The target was a LuxR C-terminal-related transcriptional regulator from Streptomyces.

Target sequence: MTTPAALTPRQRQVLVLAANGHGDTSIGHAIGISRATVRRHLQGAFGVLGVRDRTQAVAVALRLGEVALGDVRVPVTSPLGPQQTREGPSVAA

Starting antibody Fv, numbered sequentially along each chain: VH: EVKLEESGGGLVQPGGSMKLSCVASGFTFSTSDINWVRQSPEKGLEWVAEIENSANSDVTYYAESVKGRFTISSDKSKRSVYLQMNNLRAEDTGIYFCSLDGLIEQYWGQGTLVTVSS VL: QAVVTQESALTTSPGETVTLTCRSSTGAVGDDHYPNWVQEKPDHLFTGLIGGTSLRAPGVPARFSGSLIGDKAALTITGAQTDDEAIYFCALQGDDYTVFGGGTKLTVL

This is the structural model for those sequences.
């Protein structure tokens, strides 16, 4: 009997930022670690998820519930964003 | 099925300019880490420049030997990375490769020869 | 800037185990340098073998393994084959640069 491995909190944090369009350098700045360390966390996350690239990592993490859909933001510039965006971003316009 | 194809190399005089292209397929280009690396008999492999493509912004890095002379850029609609090389020197001579750093997979193109005659 | 040093040449025989090393002028090589290994065969055919110290790329034979040994990154070939005759480069990363070693020419006789 095997129990599925889970992402570490840091692996999840890095994946959430990647899912929100950040590259490795930007992720490092956001959480105060080196770019190489970001890549190390991504490599570890790929192993946990059984995936081979960043796009698949984000998709599979969402599919498995390791990253919540609520953690992935719809950009305010998205033409397909929530049609109630006028309620949320109307202050910013 | 990742493919990288370099082009644009050739002969150029010192002080001249040249633009290399790398056309990529088989991976998500908009979130990719693409490098230019050159090889010469004198220096072996030398990393030249890097572009981190991301949805929010692209970040670029350069080797000290090329800063101020070379510019890396990308065109996501064409799935292409470019290296604009200005003020070329004899020591810039070599075979230029683009490579994808996929963390666990690393792919290289076939290379394009740049010769700067002295 | 760091200088990355590799053995210039090594000779081994089919079936033997050989270890290539990768040293940095700035100190011990760790996981935070993201050591990776690339094989070059004629004519300028580059294949990535190992990323992030020890993770083997898909399709790379299991006889290739990566590790940290002492202060160096290492590539070990367990049971070398004649097809393994090639030049092997390591690369180390900092925050805003990558440095390649000079490459190790491996001869398998």
């Amino acid at each position: 009997m095997t129990t599925p491995a889970a992402l570490t909190p840091r692996q999840r944090q890095v994946l959430v930022l990647a899912a929100n369009g950040h590259g490795d350098t930007s992720i490092g700045h956001a959480i105060g670690i080196s770019r190489a360390t970001v890549r190390r966390h991504l490599q570890g996350a790929f192993g946990v998820l059984g995936v081979r690239d960043r796009t698949q990592a984000v998709a599979v993490a969402l599919r498995l519930g390791e990253v919540a859909l609520g953690d992935v933001r719809v950009p305010v510039t998205s033409p397909l964003g929530p049609q109630q965006t006028r309620e949320g971003p109307s202050v910013a316009a | 099925e990742v493919k990288l194809e370099e082009s644009g190399g050739g002969l150029v005089q010192p002080g001249g300019s040249m633009k290399l292209s790398c056309v990529a397929s088989g991976f998500t280009f908009s979130t990719s880490d693409i490098n230019w690396v050159r090889q010469s008999p004198e220096k072996g492999l030398e990393w030249v420049a890097e572009i981190e493509n991301s949805a929010n912004s692209d970040v670029t890095y350069y080797a000290e030997s090329v800063k101020g002379r070379f510019t890396i850029s990308s065109d996501k609609s064409k799935r292409s990375v470019y290296l604009q090389m200005n003020n070329l020197r004899a020591e810039d001579t070599g075979i230029y490769f683009c490579s994808l750093d996929g963390l666990i997979e690393q792919y290289w193109g076939q290379g394009t020869l740049v010769t700067v005659s002295s | 800037q760091a200088v990355v040093t590799q053995e210039s040449a090594l000779t081994t025989s089919p079936g033997e185990t050989v270890t290539l090393t990768c040293r940095s002028s700035t100190g011990a090589v760790g996981d935070d340098h993201y050591p990776n290994w690339v094989q070059e065969k004629p004519d300028h055919l580059f294949t990535g073998l190992i990323g992030g110290t020890s993770l083997r790329a898909p399709g790379v034979p299991a006889r290739f393994s990566g590790s940290l040994i002492g202060d160096k990154a290492a590539l070990t070939i367990t049971g070398a084959q004649t097809d393994d005759e090639a030049i092997y480069f390591c690369a180390l990363q900092g925050d805003d640069y990558t440095v390649f070693g000079g490459g190790t020419k491996l001869t398998v006789l």

All structures and binding outcomes are predictions, with no experimental measurements behind them.

The first mutant was H:D33→Y + L:Y34→N + L:G52→K (H: and L: mark the heavy and light chains; target residues have no prefix). In the starting baseline, H:D33 (CDR-H1) formed a salt bridge with R39, L:Y34 (CDR-L1) packed against R39, and L:G52 (CDR-L2) grazed Q43. When these substitutions were modeled, the complex was destabilized. H:Y33 hydrogen-bonded to D24 and R54, L:N34 to A36, and L:K52 through its backbone to R40. Placing lysine near an arginine-rich surface may have offset these gains.

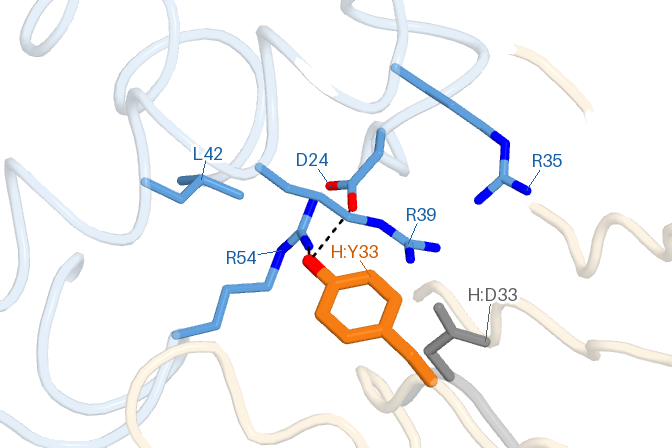
H:D33→Y near D24, R39 and R54, with the old side chain gray, the new one orange and target residues blue. The close-ups each come from a single predicted structure, whose polar contacts are dashed; some don't hold up in repeat predictions, and the text doesn't count them.

In H:E52→D + H:D101→E + L:P58→G + L:G94→A, H:E52 (CDR-H2) had paired with R35 and R39, H:D101 (CDR-H3) with R39, while L:P58 (CDR-L2) lay against R52 and L:G94 (CDR-L3) brushed R35. The combination was a likely setback. H:E101 kept its salt bridge, but H:D52, probably too short, reached neither arginine, and L:G58 gave up most contact with R52.

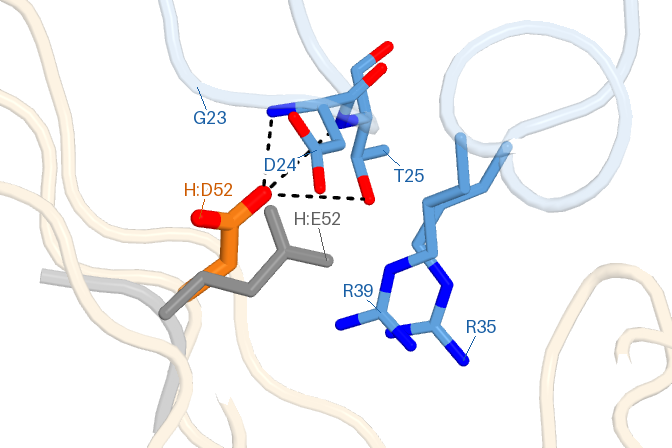
H:E52→D beside D24, T25, R35 and R39.

H:L103→I + H:I104→Y + L:D32→W altered the CDR-H3 pair covering F46 and a CDR-L1 residue bordering A36 and T37. Predicted binding worsened sharply. No reliable pose emerged, leaving the cause unresolved.

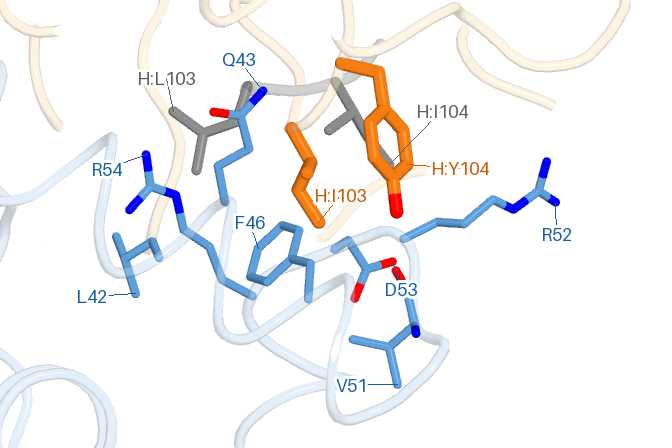
H:L103→I + H:I104→Y overlaid on the baseline pose near L42, F46 and R52.

H:D33→Y + H:N56→Y + L:H33→I + L:Y34→N replaced the same R39 partners as the first mutant, plus H:N56 (CDR-H2), which bonded to the N20 and G21 backbone, and L:H33 (CDR-L1), which lacked stable contact. The set was predicted to be strongly affinity-enhancing and became the baseline. H:Y33 bonded to D24 and packed against R39 and R54, H:Y56 rested on G21, L:I33 skimmed R40, and L:N34 bonded to Q43. Because H:Y33 and L:N34 also appeared in the unfavorable first mutant, any benefit from them seemed to depend on context.

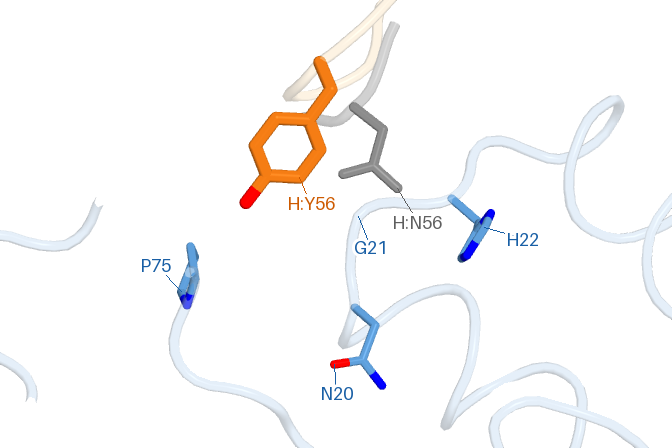
H:N56→Y beside N20, G21 and H22.

H:Y56→W + H:L103→W + H:I104→Q + L:G51→S changed the residue on G21, the pair covering F46, and a framework glycine near Q43. Predicted affinity stood below the baseline. H:W56 extended to H22 and P75, but H:W103 lost L42 and H:Q104 left F46, suggesting that reduced nonpolar packing was costly.

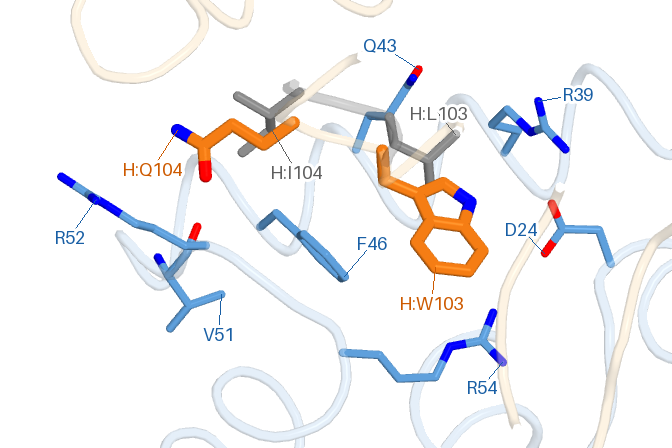
H:L103→W + H:I104→Q near R39, F46 and R52.

H:E105→I + L:G30→E + L:D95→E involved the CDR-H3 salt bridge to R52, a CDR-L1 backbone bond to R40, and CDR-L3 contacts with S34 and R35. In the model, the complex was greatly destabilized. L:E95 still bonded to R35, but H:I105 and L:E30 disengaged, which plausibly explained the decline.

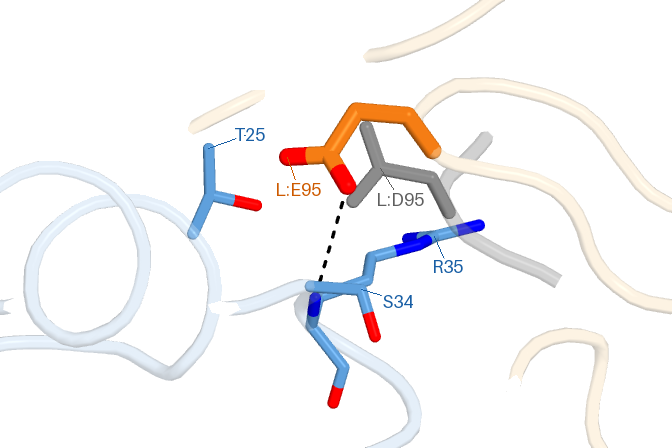
L:D95→E beside S34 and R35.

H:E52→H + H:I104→W + L:Q93→W replaced the glutamate engaging T25, R35 and R39, the isoleucine on F46, and a CDR-L3 hydrogen-bond partner of R39. This was likely a major setback. The complex could not be modeled with confidence; lost charge and added bulk were both possible causes.

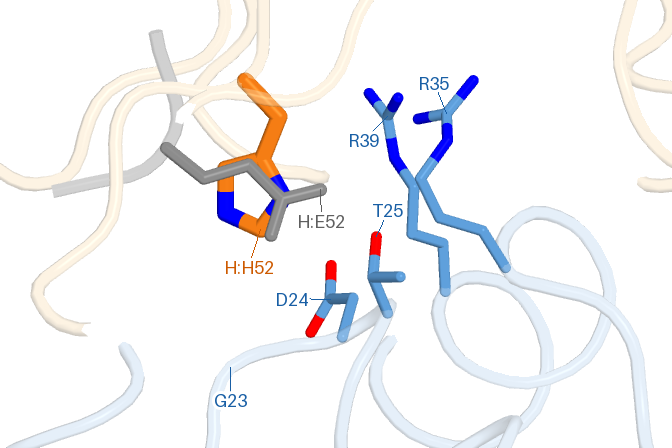
H:E52→H near T25, R35 and R39.

In L:N34→E + L:D96→Y + L:Y97→E, the asparagine had bonded to Q43 and the CDR-L3 residues had only skirted R35. Computed binding worsened. L:E34 kept Q43 and gained a salt bridge to R39, but H:E50 (CDR-H2) lost its own, and the CDR-L3 pair lost contact. The extra acid may simply have competed for an already occupied arginine.

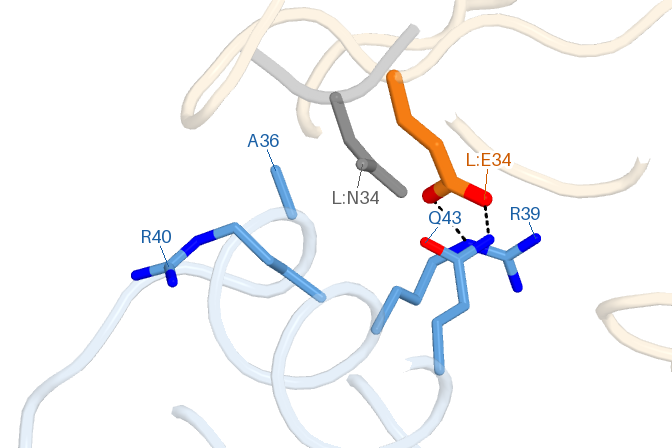
L:N34→E near R39 and Q43.

H:T31→N + H:V59→L + L:D32→Q + L:I33→W changed a CDR-H1 residue near T55, a CDR-H2 residue on T25, an aspartate bonded to S34 and T37, and an isoleucine near R40. The set was predicted to be roughly affinity-neutral and was not retained. H:L59 still covered T25, and a new backbone bond from L:W33 to R40 perhaps balanced the bonds lost by L:Q32.

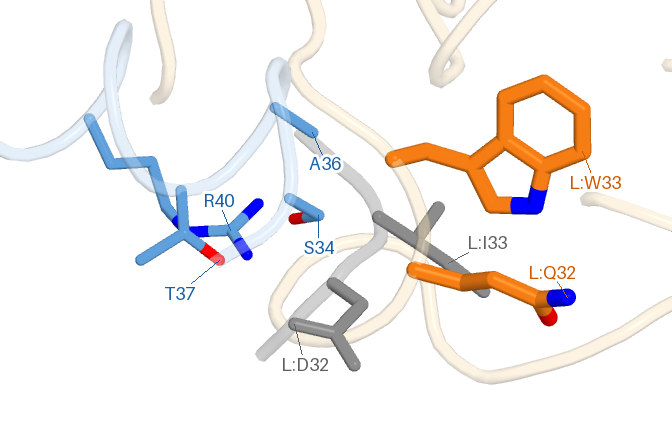
L:D32→Q + L:I33→W near S34, T37 and R40.

H:Y33→K + H:E52→T + H:I104→F + L:G52→S affected partners of D24, R35, R39 and F46, and the glycine beside Q43. Expected affinity fell far below the baseline. No dependable pose was obtained, although adding a base and removing an acid near R39 could have been unfavorable.

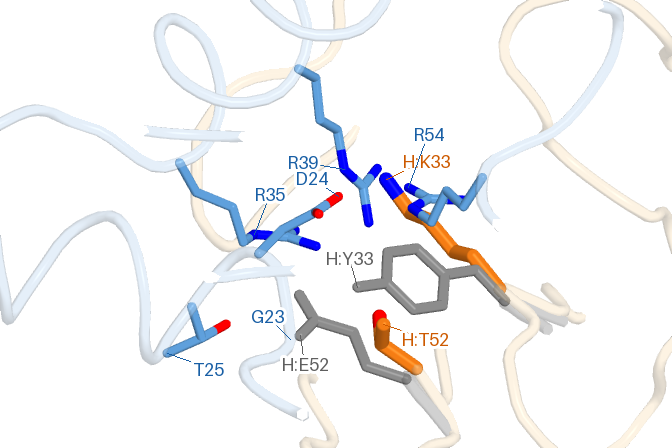
H:E52→T + H:Y33→K superimposed on the baseline pose near D24, R35 and R39.

H:D101→Y + L:G52→S + L:G94→S replaced an aspartate paired with R39 and glycines lying near Q43 and R35. Modeling showed a severely destabilized complex. L:S52 made a backbone bond to Q43, but H:Y101 hardly reached R39, and neighboring H:L103 lost contacts. The missing salt bridge was a plausible cause.

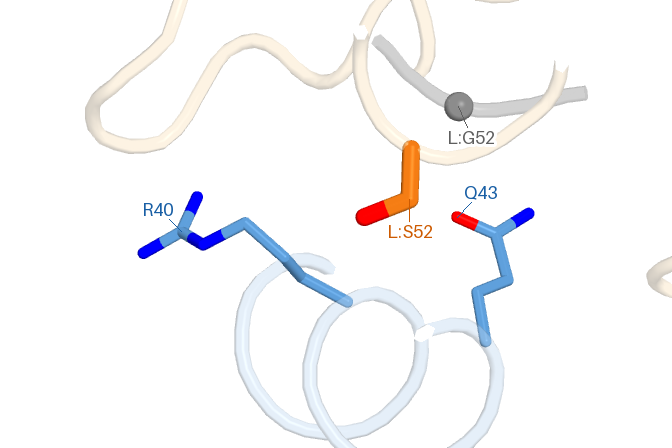
L:G52→S beside R40 and Q43.

H:Y33→H + H:E52→F + L:D31→N + L:L55→F altered the heavy-chain residues around D24 and R39, a CDR-L1 residue whose backbone bonded to T37 and R40, and a CDR-L2 leucine on Q43. The change was likely a large setback. The pose was too uncertain to interpret, as with the earlier mutants that removed the charge of H:E52.

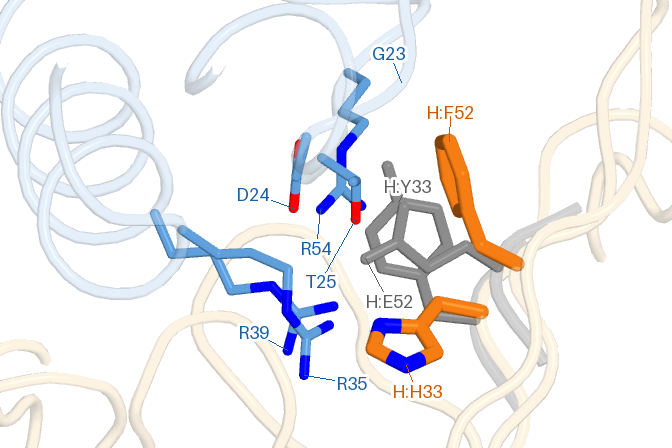
H:E52→F + H:Y33→H placed on the baseline pose near D24, R35 and R39.

H:Y33→D + L:N34→Y + L:L55→N + L:G94→I reverted the residues bonded to D24 and Q43, and changed the leucine on Q43 and the glycine near R35. Predicted binding deteriorated greatly. The original R39 contacts returned, but the bonds from H:Y33 and L:N34 disappeared and H:L103 packed less widely. This was consistent with the reverted pair having helped, without isolating it.

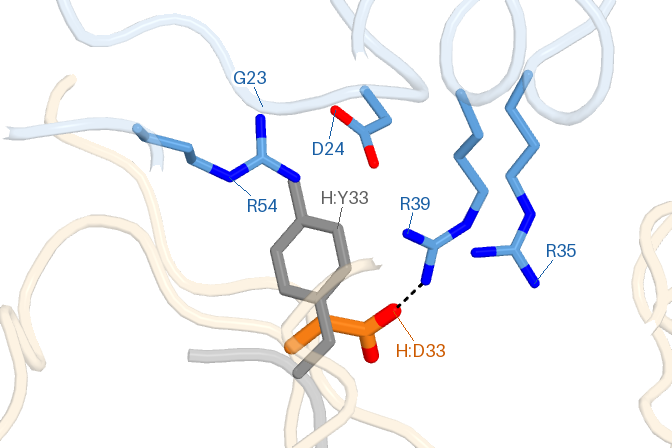
H:Y33→D near D24, R39 and R54.

H:E50→F + H:E105→I + L:G30→Q + L:L55→R replaced acids paired with R35, R39 and R52, along with partners of R40 and Q43. The set was predicted to be strongly affinity-reducing. It gave no trustworthy pose, possibly because the shift toward positive charge opposed the target's arginines.

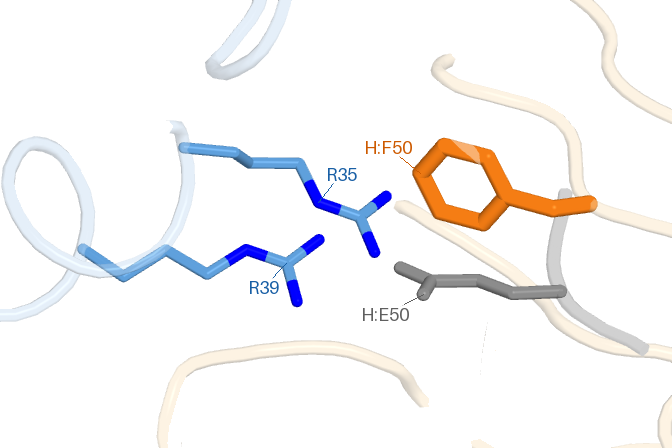
H:E50→F beside R35 and R39.

H:L103→Y + H:E105→S + L:N34→S changed the leucine spanning R39, L42, Q43, F46 and R54, the R52 salt-bridge partner, and the asparagine bonded to Q43. Modeled affinity stood below the baseline. H:Y103 bonded to D24 and L:S34 kept Q43, but the salt bridges from H:E105 to R52 and H:E50 to R39 vanished. H:Y33 also lost arginine packing, perhaps through crowding.

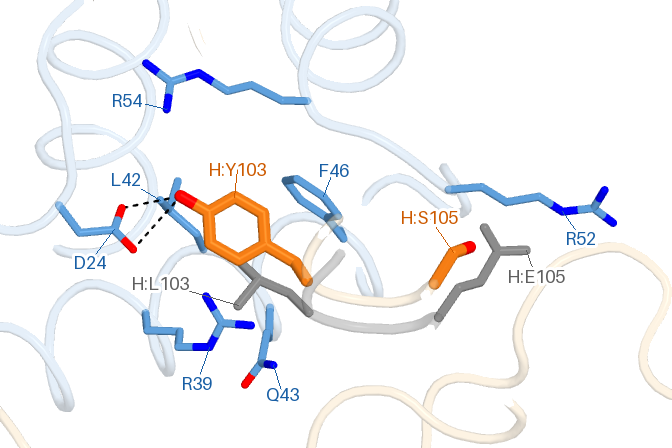
H:L103→Y + H:E105→S near D24, F46 and R52.

H:G102→D + H:L103→Q + L:D32→N changed a CDR-H3 glycine near F46 and R52, the adjacent leucine, and the aspartate bonded to S34 and T37. When modeled, the complex was stabilized, and this mutant became the baseline. H:Q103 bonded to both D24 and R54 while still packing against R39 and F46, L:N32 preserved its bonds, and H:D102 only grazed the target. Glutamine may have suited this partly polar site, since the gain came despite losing the same salt bridges as the preceding mutant.

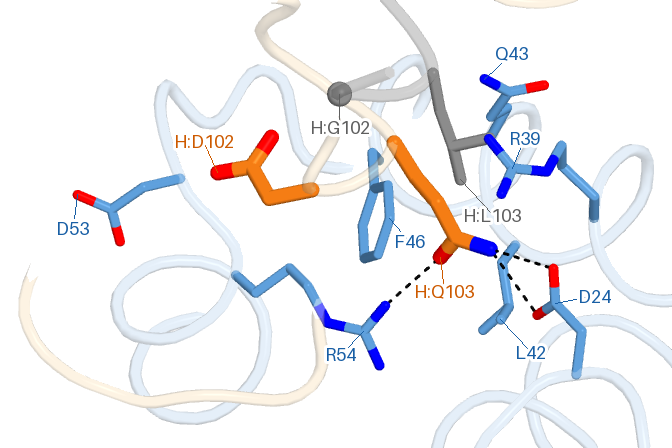
H:L103→Q + H:G102→D near D24, F46 and R54.

This last mutant was the best overall, with a confidently modeled interface and predicted binding far above the start. It carried H:D33→Y + H:N56→Y + H:G102→D + H:L103→Q + L:D32→N + L:H33→I + L:Y34→N.

Final sequence: VH: EVKLEESGGGLVQPGGSMKLSCVASGFTFSTSYINWVRQSPEKGLEWVAEIENSAYSDVTYYAESVKGRFTISSDKSKRSVYLQMNNLRAEDTGIYFCSLDDQIEQYWGQGTLVTVSS VL: QAVVTQESALTTSPGETVTLTCRSSTGAVGDNINPNWVQEKPDHLFTGLIGGTSLRAPGVPARFSGSLIGDKAALTITGAQTDDEAIYFCALQGDDYTVFGGGTKLTVL

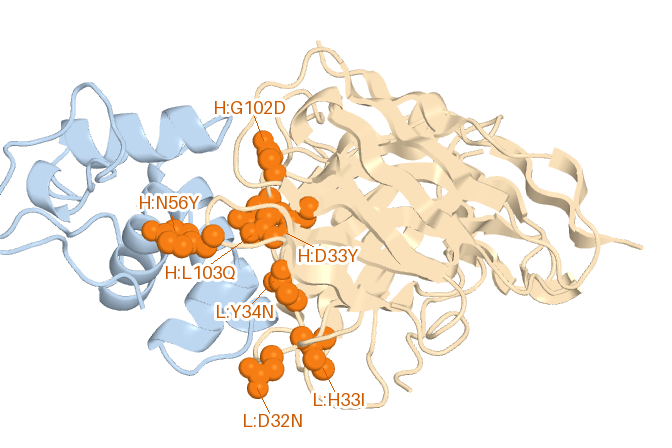
The final complex, with the target pale blue, the binder pale orange and side chains differing from the start as orange spheres.

Although no substitution was tested alone, the predictions favored acids at H:E50 and H:D101 to meet R35 and R39, and glutamate at H:E52 beside T25. They favored hydrogen-bonding side chains at H:Y33 and H:Q103 for D24, L:N32 for S34 and T37, L:N34 for Q43, and L:Q93 for R39. Nonpolar packing came from H:I104 and L:L55 on F46, L:P58 on R52, and H:Y56 on G21. The predictions disfavored combinations that added positive charge, removed acids around R39, or placed aromatic rings at H:103 or H:104.